# Substitutions in a nanobody against an XRE family regulator

The surface this nanobody covered was made up of the target's N-terminal strand, a helix end with its following loop, and the C-terminal strand and tail. The target was an XRE family transcriptional regulator from Eubacteriales, possibly a single domain of it.

Target sequence: MIIYKIDVLNELKKHGYNTYKIKKEKIFNQTQMQKMRNGEKITFETLNKLCELTELQPGDILEYRKEI

Starting nanobody (VHH): QVQLVESGGGLVQAGDSLRLSCAASGRTSSMYYDGWFRQALGKEREFVAVINQSGEITYYTDSVKGRFTISRDNAKNTVYLQMNSLKPEDTAVYYCARGPQVVDGVPDGAGYYDYWGQGTQVTVSS

This is the structural model for those sequences.
């Protein structure tokens, strides 16, 4: 399964994107924020924006884990 | 790293309730799931229930639905399994576990979990 390697919202906060700023600047809508908060699947559009704001690569955010 | 310690196991009669606790210590740098697994004598370890970090998402194996409730108190770093209407078939060692948040699907396999508690025995007599 694909896993999250980081806490996405905490990483955004470290880069100055708290919930208030995200809502005020309409960076993500409420559905996108809820999916990130709960670690649910996100779109490539959301992933692209995350990489832009956090300066991370997709492989810093996600990893494939094979179950034994 | 993360340490998990279960408590609340014991010997009870069929129809009784028990509440298991899993106290977590240490730091986790990613989002995570916490789960309960159980292992009856001579059987493989099986999935019971899982809860995400916020507590908003839960899943249960079919045999415990409606009887067991997983919950968490993040102020205490503790996960609970409330077990109601216990049956002899629920007799097992119960383990709590922590693994990374999965993007899609239910992490119902033991191989998805990196940290395990020592286990607590639950025995349900008829």
């Amino acid at each position: 399964m694909i896993i999250y390697k980081i806490d996405v919202l905490n990483e955004l906060k470290k880069h100055g994107y708290n919930t208030y700023k995200i809502k005020k600047e309409k960076i993500f809508n409420q559905t996108q924020m809820q999916k990130m908060r709960n670690g649910e699947k996100i779109t490539f559009e959301t992933l692209n924006k995350l990489c832009e704001l956090t300066e991370l690569q997709p492989g810093d955010i996600l990893e494939y884990r094979k179950e034994i | 790293q993360v340490q998990l310690v279960e408590s609340g196991g014991g010997l009870v009669q069929a129809g009784d309730s028990l509440r298991l606790s899993c106290a977590a210590s240490g730091r986790t740098s990613s989002m995570y799931y916490d789960g309960w697994f159980r292992q009856a004598l001579g059987k493989e370890r099986e999935f019971v229930a899982v809860i995400n970090q916020s507590g908003e998402i839960t899943y249960y194996t079919d045999s415990v639905k409606g009887r067991f409730t997983i919950s968490r108190d993040n102020a205490k770093n503790t996960v609970y399994l409330q077990m109601n209407s216990l049956k002899p078939e629920d007799t097992a060692v119960y383990y709590c576990a922590r693994g990374p948040q999965v993007v899609d699907g239910v992490p119902d396999g033991a191989g998805y979990y990196d940290y395990w508690g020592q286990g607590t025995q639950v025995t349900v007599s008829s």

All structures and binding effects here were computed, not measured, and may be mistaken. Numbering runs sequentially along each chain, without an antibody scheme. Each variant was built on and compared with the reference, meaning the best design up to that point. Substitutions always refer to the binder.

## 1. Ser30Arg

Ser30Arg, in CDR1, left computed binding about the same. Serine had rested against the target's Lys5 and Ile6, whereas arginine met only Lys5. The longer, charged side chain found no new partner, and the starting design remained the reference.

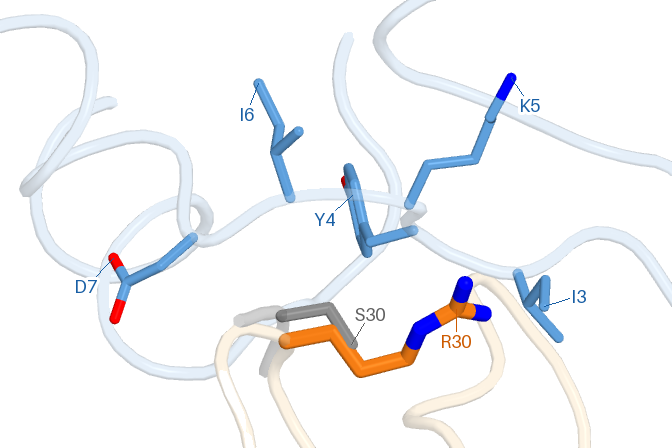
Ser30Arg near the target's Lys5 and Ile6, with the old side chain gray, the new one orange and target residues blue. Each close-up shows one of several predicted models, with close polar atoms joined by dashes; the discussion ignores those that don't recur across predictions.

## 2. Ser54Asn and Pro107Leu

With Ser54Asn in CDR2 and Pro107Leu in CDR3, computed binding went up. Asn54 kept serine's hydrogen bond to the target's Asn38, and Leu107, like proline, only grazed the target's Met1.

The contacts changed elsewhere. Binder Gly111 gained backbone hydrogen bonds with target Glu67 and Ile68, and binder Tyr112 settled against target Lys66, while binder Glu56 drew back from Asn38. A closer hold on the target's tail may explain the gain, though neither substitution could be credited alone. This became the reference.

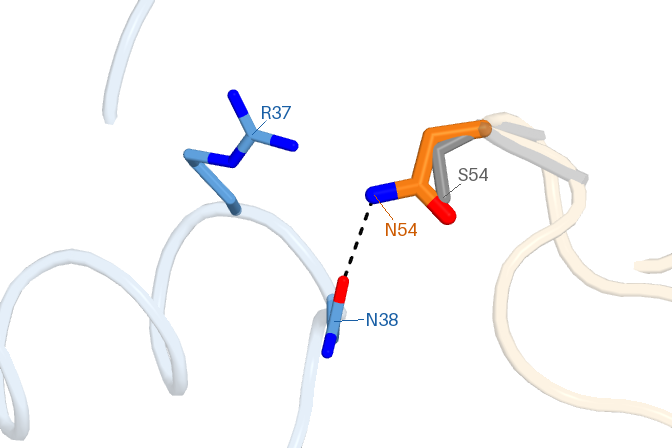
Ser54Asn beside the target's Arg37 and Asn38.

## 3. Ser30Arg and Ala110Lys

Ser30Arg together with Ala110Lys, in CDR3, was predicted to diminish binding. Position 30 traded the target's Ile6 for Lys5 and brought a positive charge near its Arg65. Lys110, like alanine, only brushed the target's Glu67 and formed no salt bridge. This variant could not separate their effects, and both were dropped.

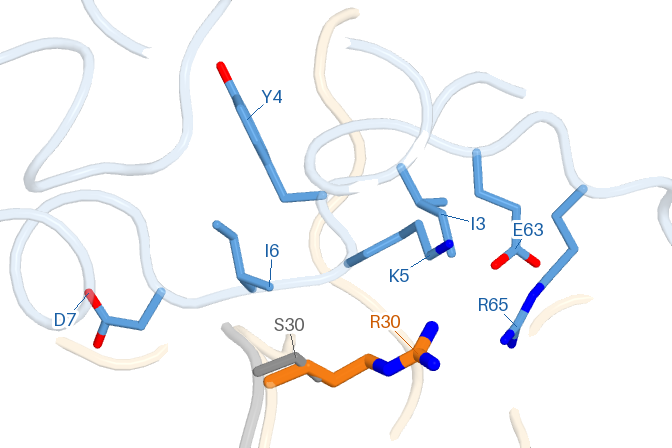
Ser30Arg with the target's Lys5, Ile6 and Arg65.

## 4. Pro100Val and Val103Met

Pro100Val and Val103Met, both in CDR3, sent computed binding sharply down. Pro100 had lain against the target's Ile3 and Arg65. Val103 had paired its backbone with target Ile2 and Lys41 while nestling among those residues, Ile3 and Tyr4.

The variant had no reliable bound position, so its contacts could not be read. Losing proline's rigidity or crowding valine's niche could each have disturbed the pairing. The reference was kept.

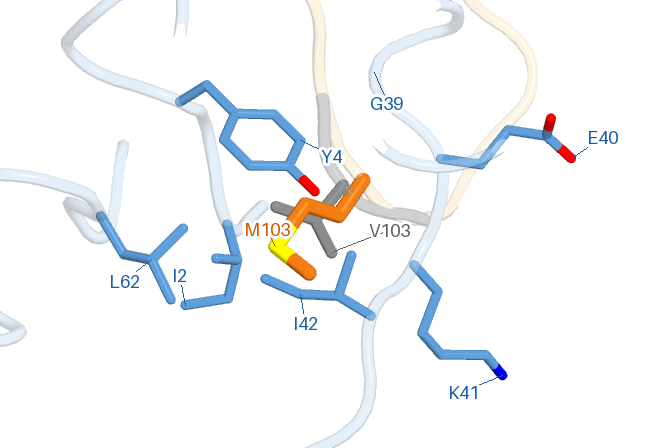
Val103Met among the target's Ile2, Tyr4 and Lys41.

## 5. Gly109Val

Computed binding went down with Gly109Val alone. This CDR3 glycine had only skimmed the target's Glu67, yet the variant could not be placed with confidence. Glycine allows backbone angles that β-branched valine resists, so the cost may have been in loop shape. Gly109 stayed.

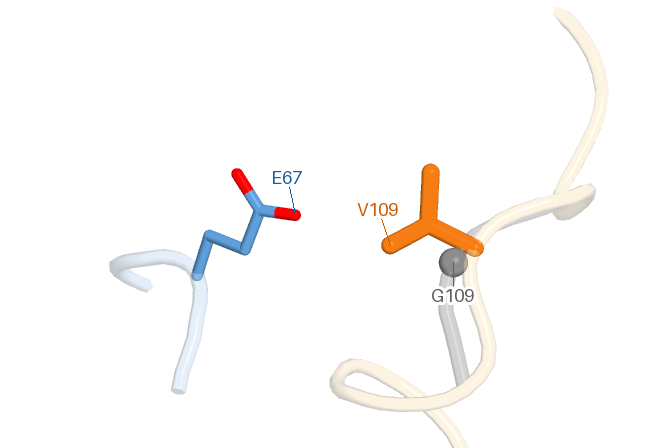
Gly109Val near the target's Glu67.

## 6. Ser30Arg, Gly109Arg and Gly111His

The combination of Ser30Arg, Gly109Arg and Gly111His was predicted to diminish binding, and its placement on the target was uncertain. In the reference, Gly111 had hydrogen-bonded through its backbone to the target's Glu67 and Ile68. Replacing both glycines may have strained this stretch of CDR3, consistent with variant 5. Nothing was carried forward.

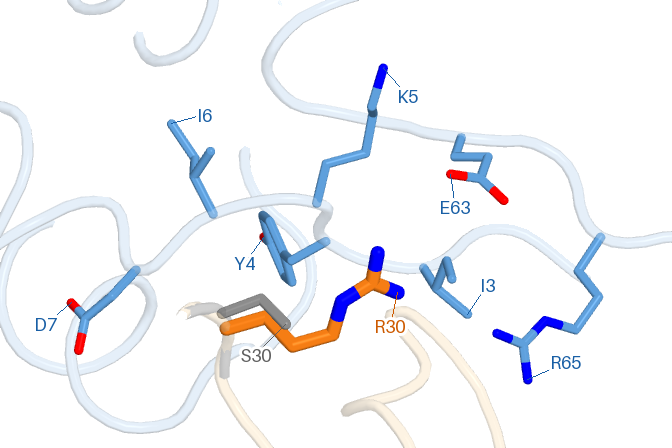
Ser30Arg in the vicinity of the target's Lys5, Ile6 and Arg65.

## 7. Val103Ile and Ala110Leu

Val103Ile with Ala110Leu lowered computed binding, again leaving no dependable model of the complex. Isoleucine is just one carbon larger than valine, but the niche by the target's Ile2, Tyr4 and Lys41 may have had no spare room. Leu110, replacing a small residue near target Glu67, could equally have been responsible. Both were discarded.

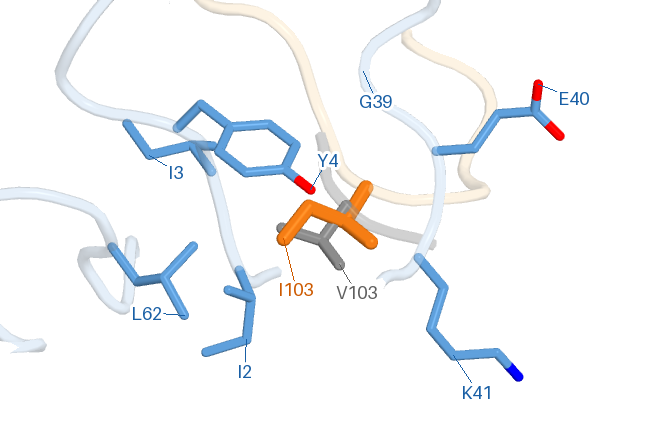
Val103Ile beside the target's Ile2, Ile3, Tyr4 and Lys41.

## 8. Ser30Arg

On the variant 2 reference, Ser30Arg alone made little difference to computed binding and was not kept. Arginine again exchanged the target's Ile6 for Lys5 and approached its Arg65. Since that arrangement was tolerated here, the loss in variant 3 probably came from Ala110Lys, alone or in combination.

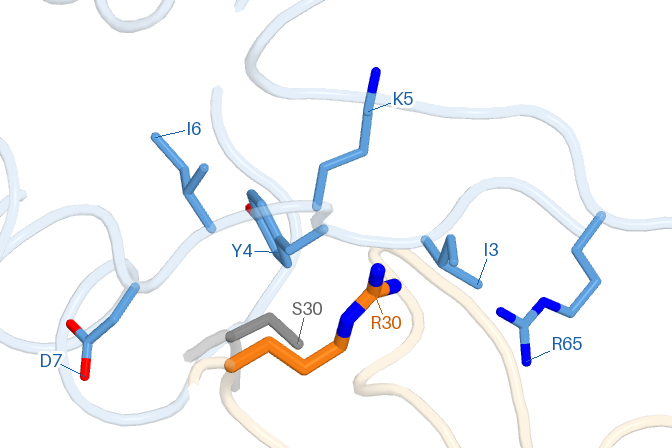
Ser30Arg alongside the target's Lys5, Ile6 and Arg65.

## 9. Glu56Ser

Glu56Ser, in CDR2, was predicted to boost binding. Glutamate had hydrogen-bonded to the target's Gln34, while serine bonded to its Asn38, joining binder Asn54 there. Glutamate had also reached Asn38 in the starting design, so that bond may not be the whole explanation. A short, neutral side chain plausibly cost less to immobilize and strip of water. This became the reference.

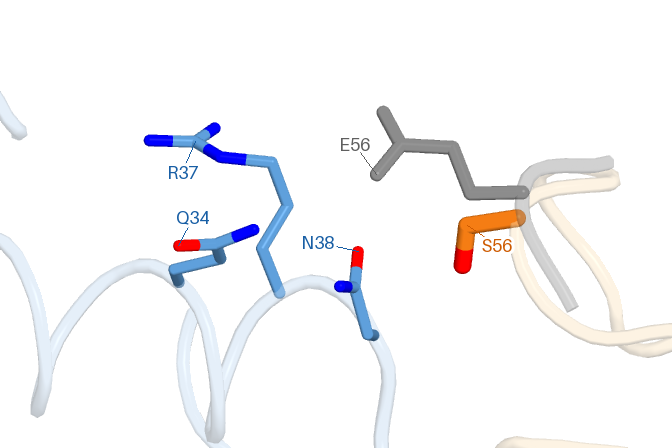
Glu56Ser with the target's Gln34, Arg37 and Asn38.

## 10. Ser30Gln, Leu107Pro and Asp108Thr

When Ser30Gln, Leu107Pro and Asp108Thr were combined, computed binding went down. Gln30 kept the target's Ile6 but lost Lys5, and neither CDR3 substitution made lasting contact. Binder Gly111 lost its hydrogen bonds to target Glu67 and Ile68, and binder Tyr112 left Lys66, although it gained a hydrogen bond to Glu67. The looser hold on the tail was a plausible cause, and the reference stood.

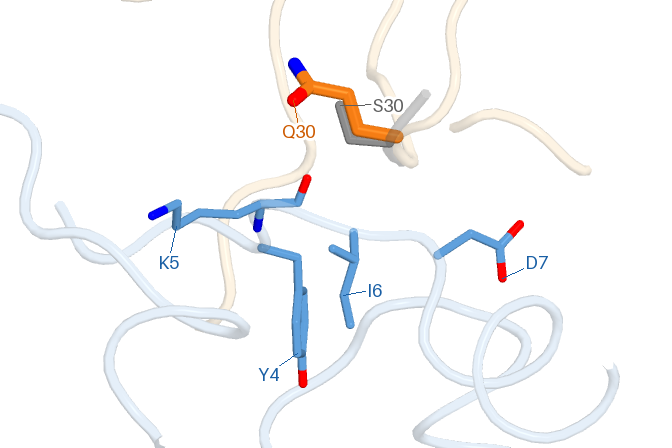
Ser30Gln near the target's Lys5 and Ile6.

## 11. Ser30Gln, Tyr33Leu and Leu107Pro

Ser30Gln, Tyr33Leu and Leu107Pro together raised computed binding. The contacts did not explain it: Gln30 only skimmed the target's Lys5, Ile6 and Asp7, Pro107 grazed its Met1, and binder Tyr112 lost Lys66. Position 33, in CDR1, had no persistent target contact before or after.

Compared with variant 10, this design carried Leu33, retained Asp108 and preserved the backbone bonding of Gly111, which suggested an indirect effect on the loops. It became the reference.

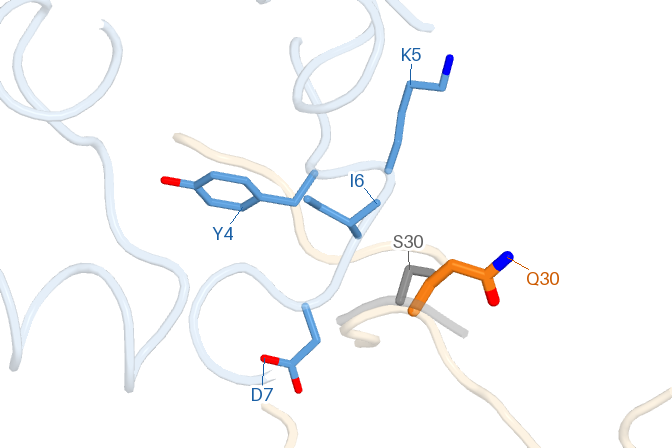
Ser30Gln beside the target's Lys5, Ile6 and Asp7.

## 12. Gly99Ile and Asp108Thr

Adding Gly99Ile and Asp108Thr, both in CDR3, was predicted to boost binding. Ile99 made only glancing contact with the target's Arg65, and Thr108 stayed clear. Elsewhere, binder Gln30 gained a hydrogen bond to the backbone of target Lys5, binder Met31 closed onto target Tyr4, and the backbone of binder Tyr112 bonded to Arg65.

Isoleucine may have stiffened the base of CDR3, though its effect was not isolated. Both substitutions entered the reference, showing that Thr108 was acceptable in this setting despite variant 10.

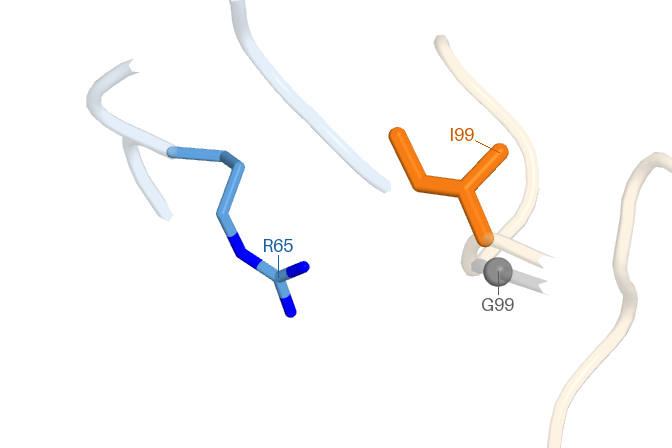
Gly99Ile next to the target's Arg65.

## 13. Ser29Val and Pro100Gln

Ser29Val with Pro100Gln brought a large drop in computed binding. Val29, in CDR1, lost serine's light contact with the target's Ile6 and Asp7, and binder Gln30 lost its hold on target Lys5. Gln100 still touched target Ile3 and even hydrogen-bonded to Arg65. As in variant 4, losing proline's backbone constraint was a possible cause, but the CDR1 losses may also have mattered. Neither substitution was kept.

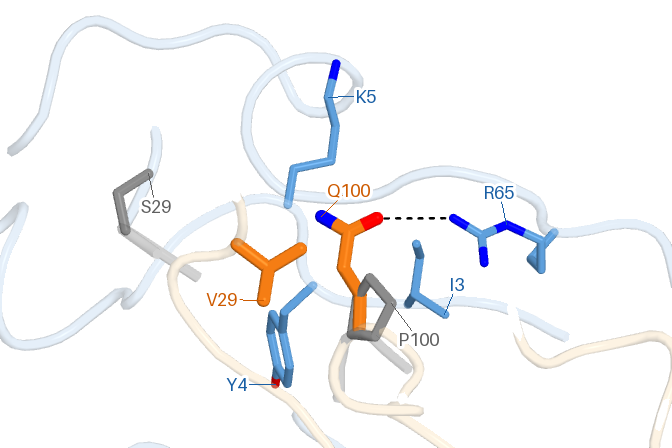
Pro100Gln and Ser29Val with the target's Ile3, Lys5 and Arg65.

## 14. Val102Pro

Val102Pro by itself was predicted to diminish binding greatly, and no trustworthy bound arrangement emerged. Valine had leaned on the target's Met1, between binder Gln101 and Val103, which both paired their backbones with the target. Proline lacks a backbone NH and fits poorly within a strand, so it probably distorted this segment. Val102 was retained.

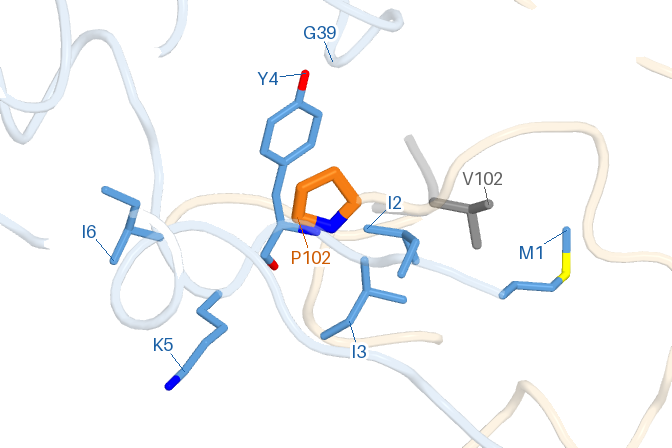
Val102Pro, laid onto the earlier design's pose, near the target's Met1, Ile2 and Ile3.

## 15. Ser56Glu, Gln101Ala and Gly111Arg

With Ser56Glu, Gln101Ala and Gly111Arg, computed binding went far down. Ala101 kept the backbone pairing with target Tyr4 but lost glutamine's close fit against Tyr4 and Gly39, and its hydrogen bond to the Gly39 backbone. Glu56 still bonded to target Asn38. Arg111 touched and hydrogen-bonded to target Ile68, but without glycine's backbone-to-backbone pairing.

New CDR1 contacts with the target's Asp7 and Val8 did not compensate. Trimming Gln101 looked costly, but reversing variant 9 and replacing Gly111 may have contributed. The reference was unchanged.

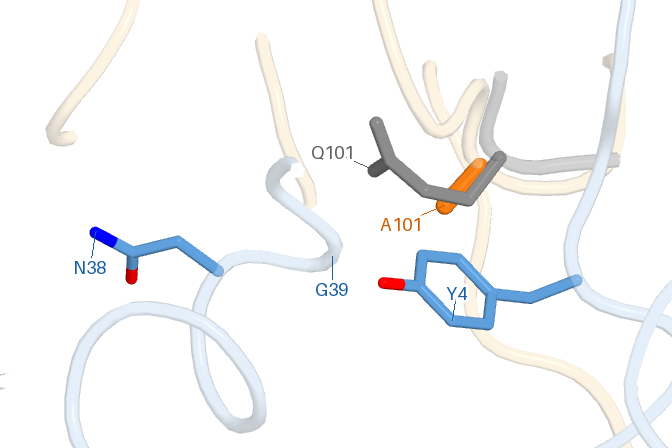
Gln101Ala with the target's Tyr4, Asn38 and Gly39.

## 16. Ser29Pro and Tyr112Leu

Computed binding fell with Ser29Pro and Tyr112Leu. Leu112 kept the target's Met1 and Glu67 and the backbone bond to Arg65, but leaned on Arg65 in place of Lys66. Pro29 made no lasting contact, and binder Gln30 gained target Ile6 while losing its hydrogen bond to Lys5. That bond had also vanished with Val29, hinting that Ser29 helped position CDR1. Both substitutions were dropped.

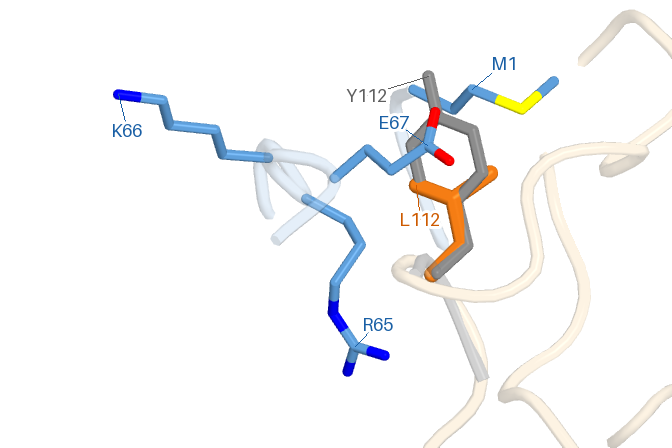
Tyr112Leu among the target's Met1, Arg65, Lys66 and Glu67.

## The resulting design and what the target favors

Variant 12 was the best overall, with a confidently modelled interface and computed binding far above the start. It carried Ser30Gln, Tyr33Leu, Ser54Asn, Glu56Ser, Gly99Ile and Asp108Thr, with position 107 back to proline.

Final sequence: QVQLVESGGGLVQAGDSLRLSCAASGRTSQMYLDGWFRQALGKEREFVAVINQNGSITYYTDSVKGRFTISRDNAKNTVYLQMNSLKPEDTAVYYCARIPQVVDGVPTGAGYYDYWGQGTQVTVSS

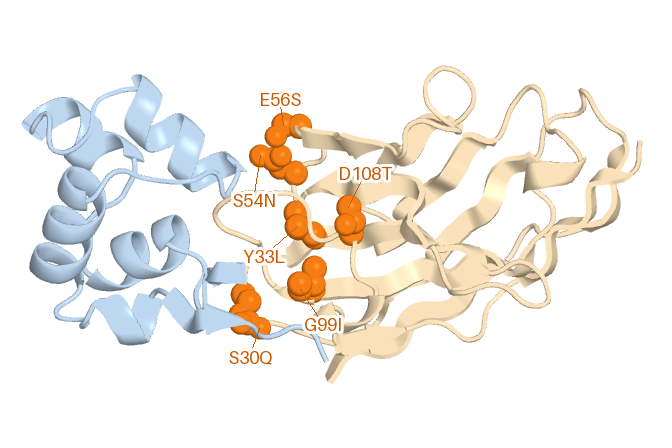
The whole final complex, with the target pale blue, the binder pale orange and side chains that differ from the start as orange spheres.

The predictions favored an extended CDR3 segment paired with the backbone of the target's Ile2, Tyr4 and Lys41. On the binder, that meant rigid Pro100, Gln101 reaching target Gly39, and compact, hydrophobic valines at 102 and 103. Acidic binder residues Asp104 and Asp114 formed salt bridges with target Lys41 and Arg65, though neither was varied.

Around that core, the target's Asn38 suited small, neutral hydrogen-bonding partners: binder Asn52, Asn54 and Ser56. Its Tyr4 and Lys5 were met by hydrophobic Met31 and polar Gln30, and its tail by the backbone of Gly111 and aromatic Tyr112.

The predictions argued against proline at binder position 102, valine at 109 and glutamate at 56. With less certainty, because these changes came in combinations, they also disfavored replacing Ser29, Pro100, Gln101 or Tyr112, and adding bulk at 103, 110 or 111.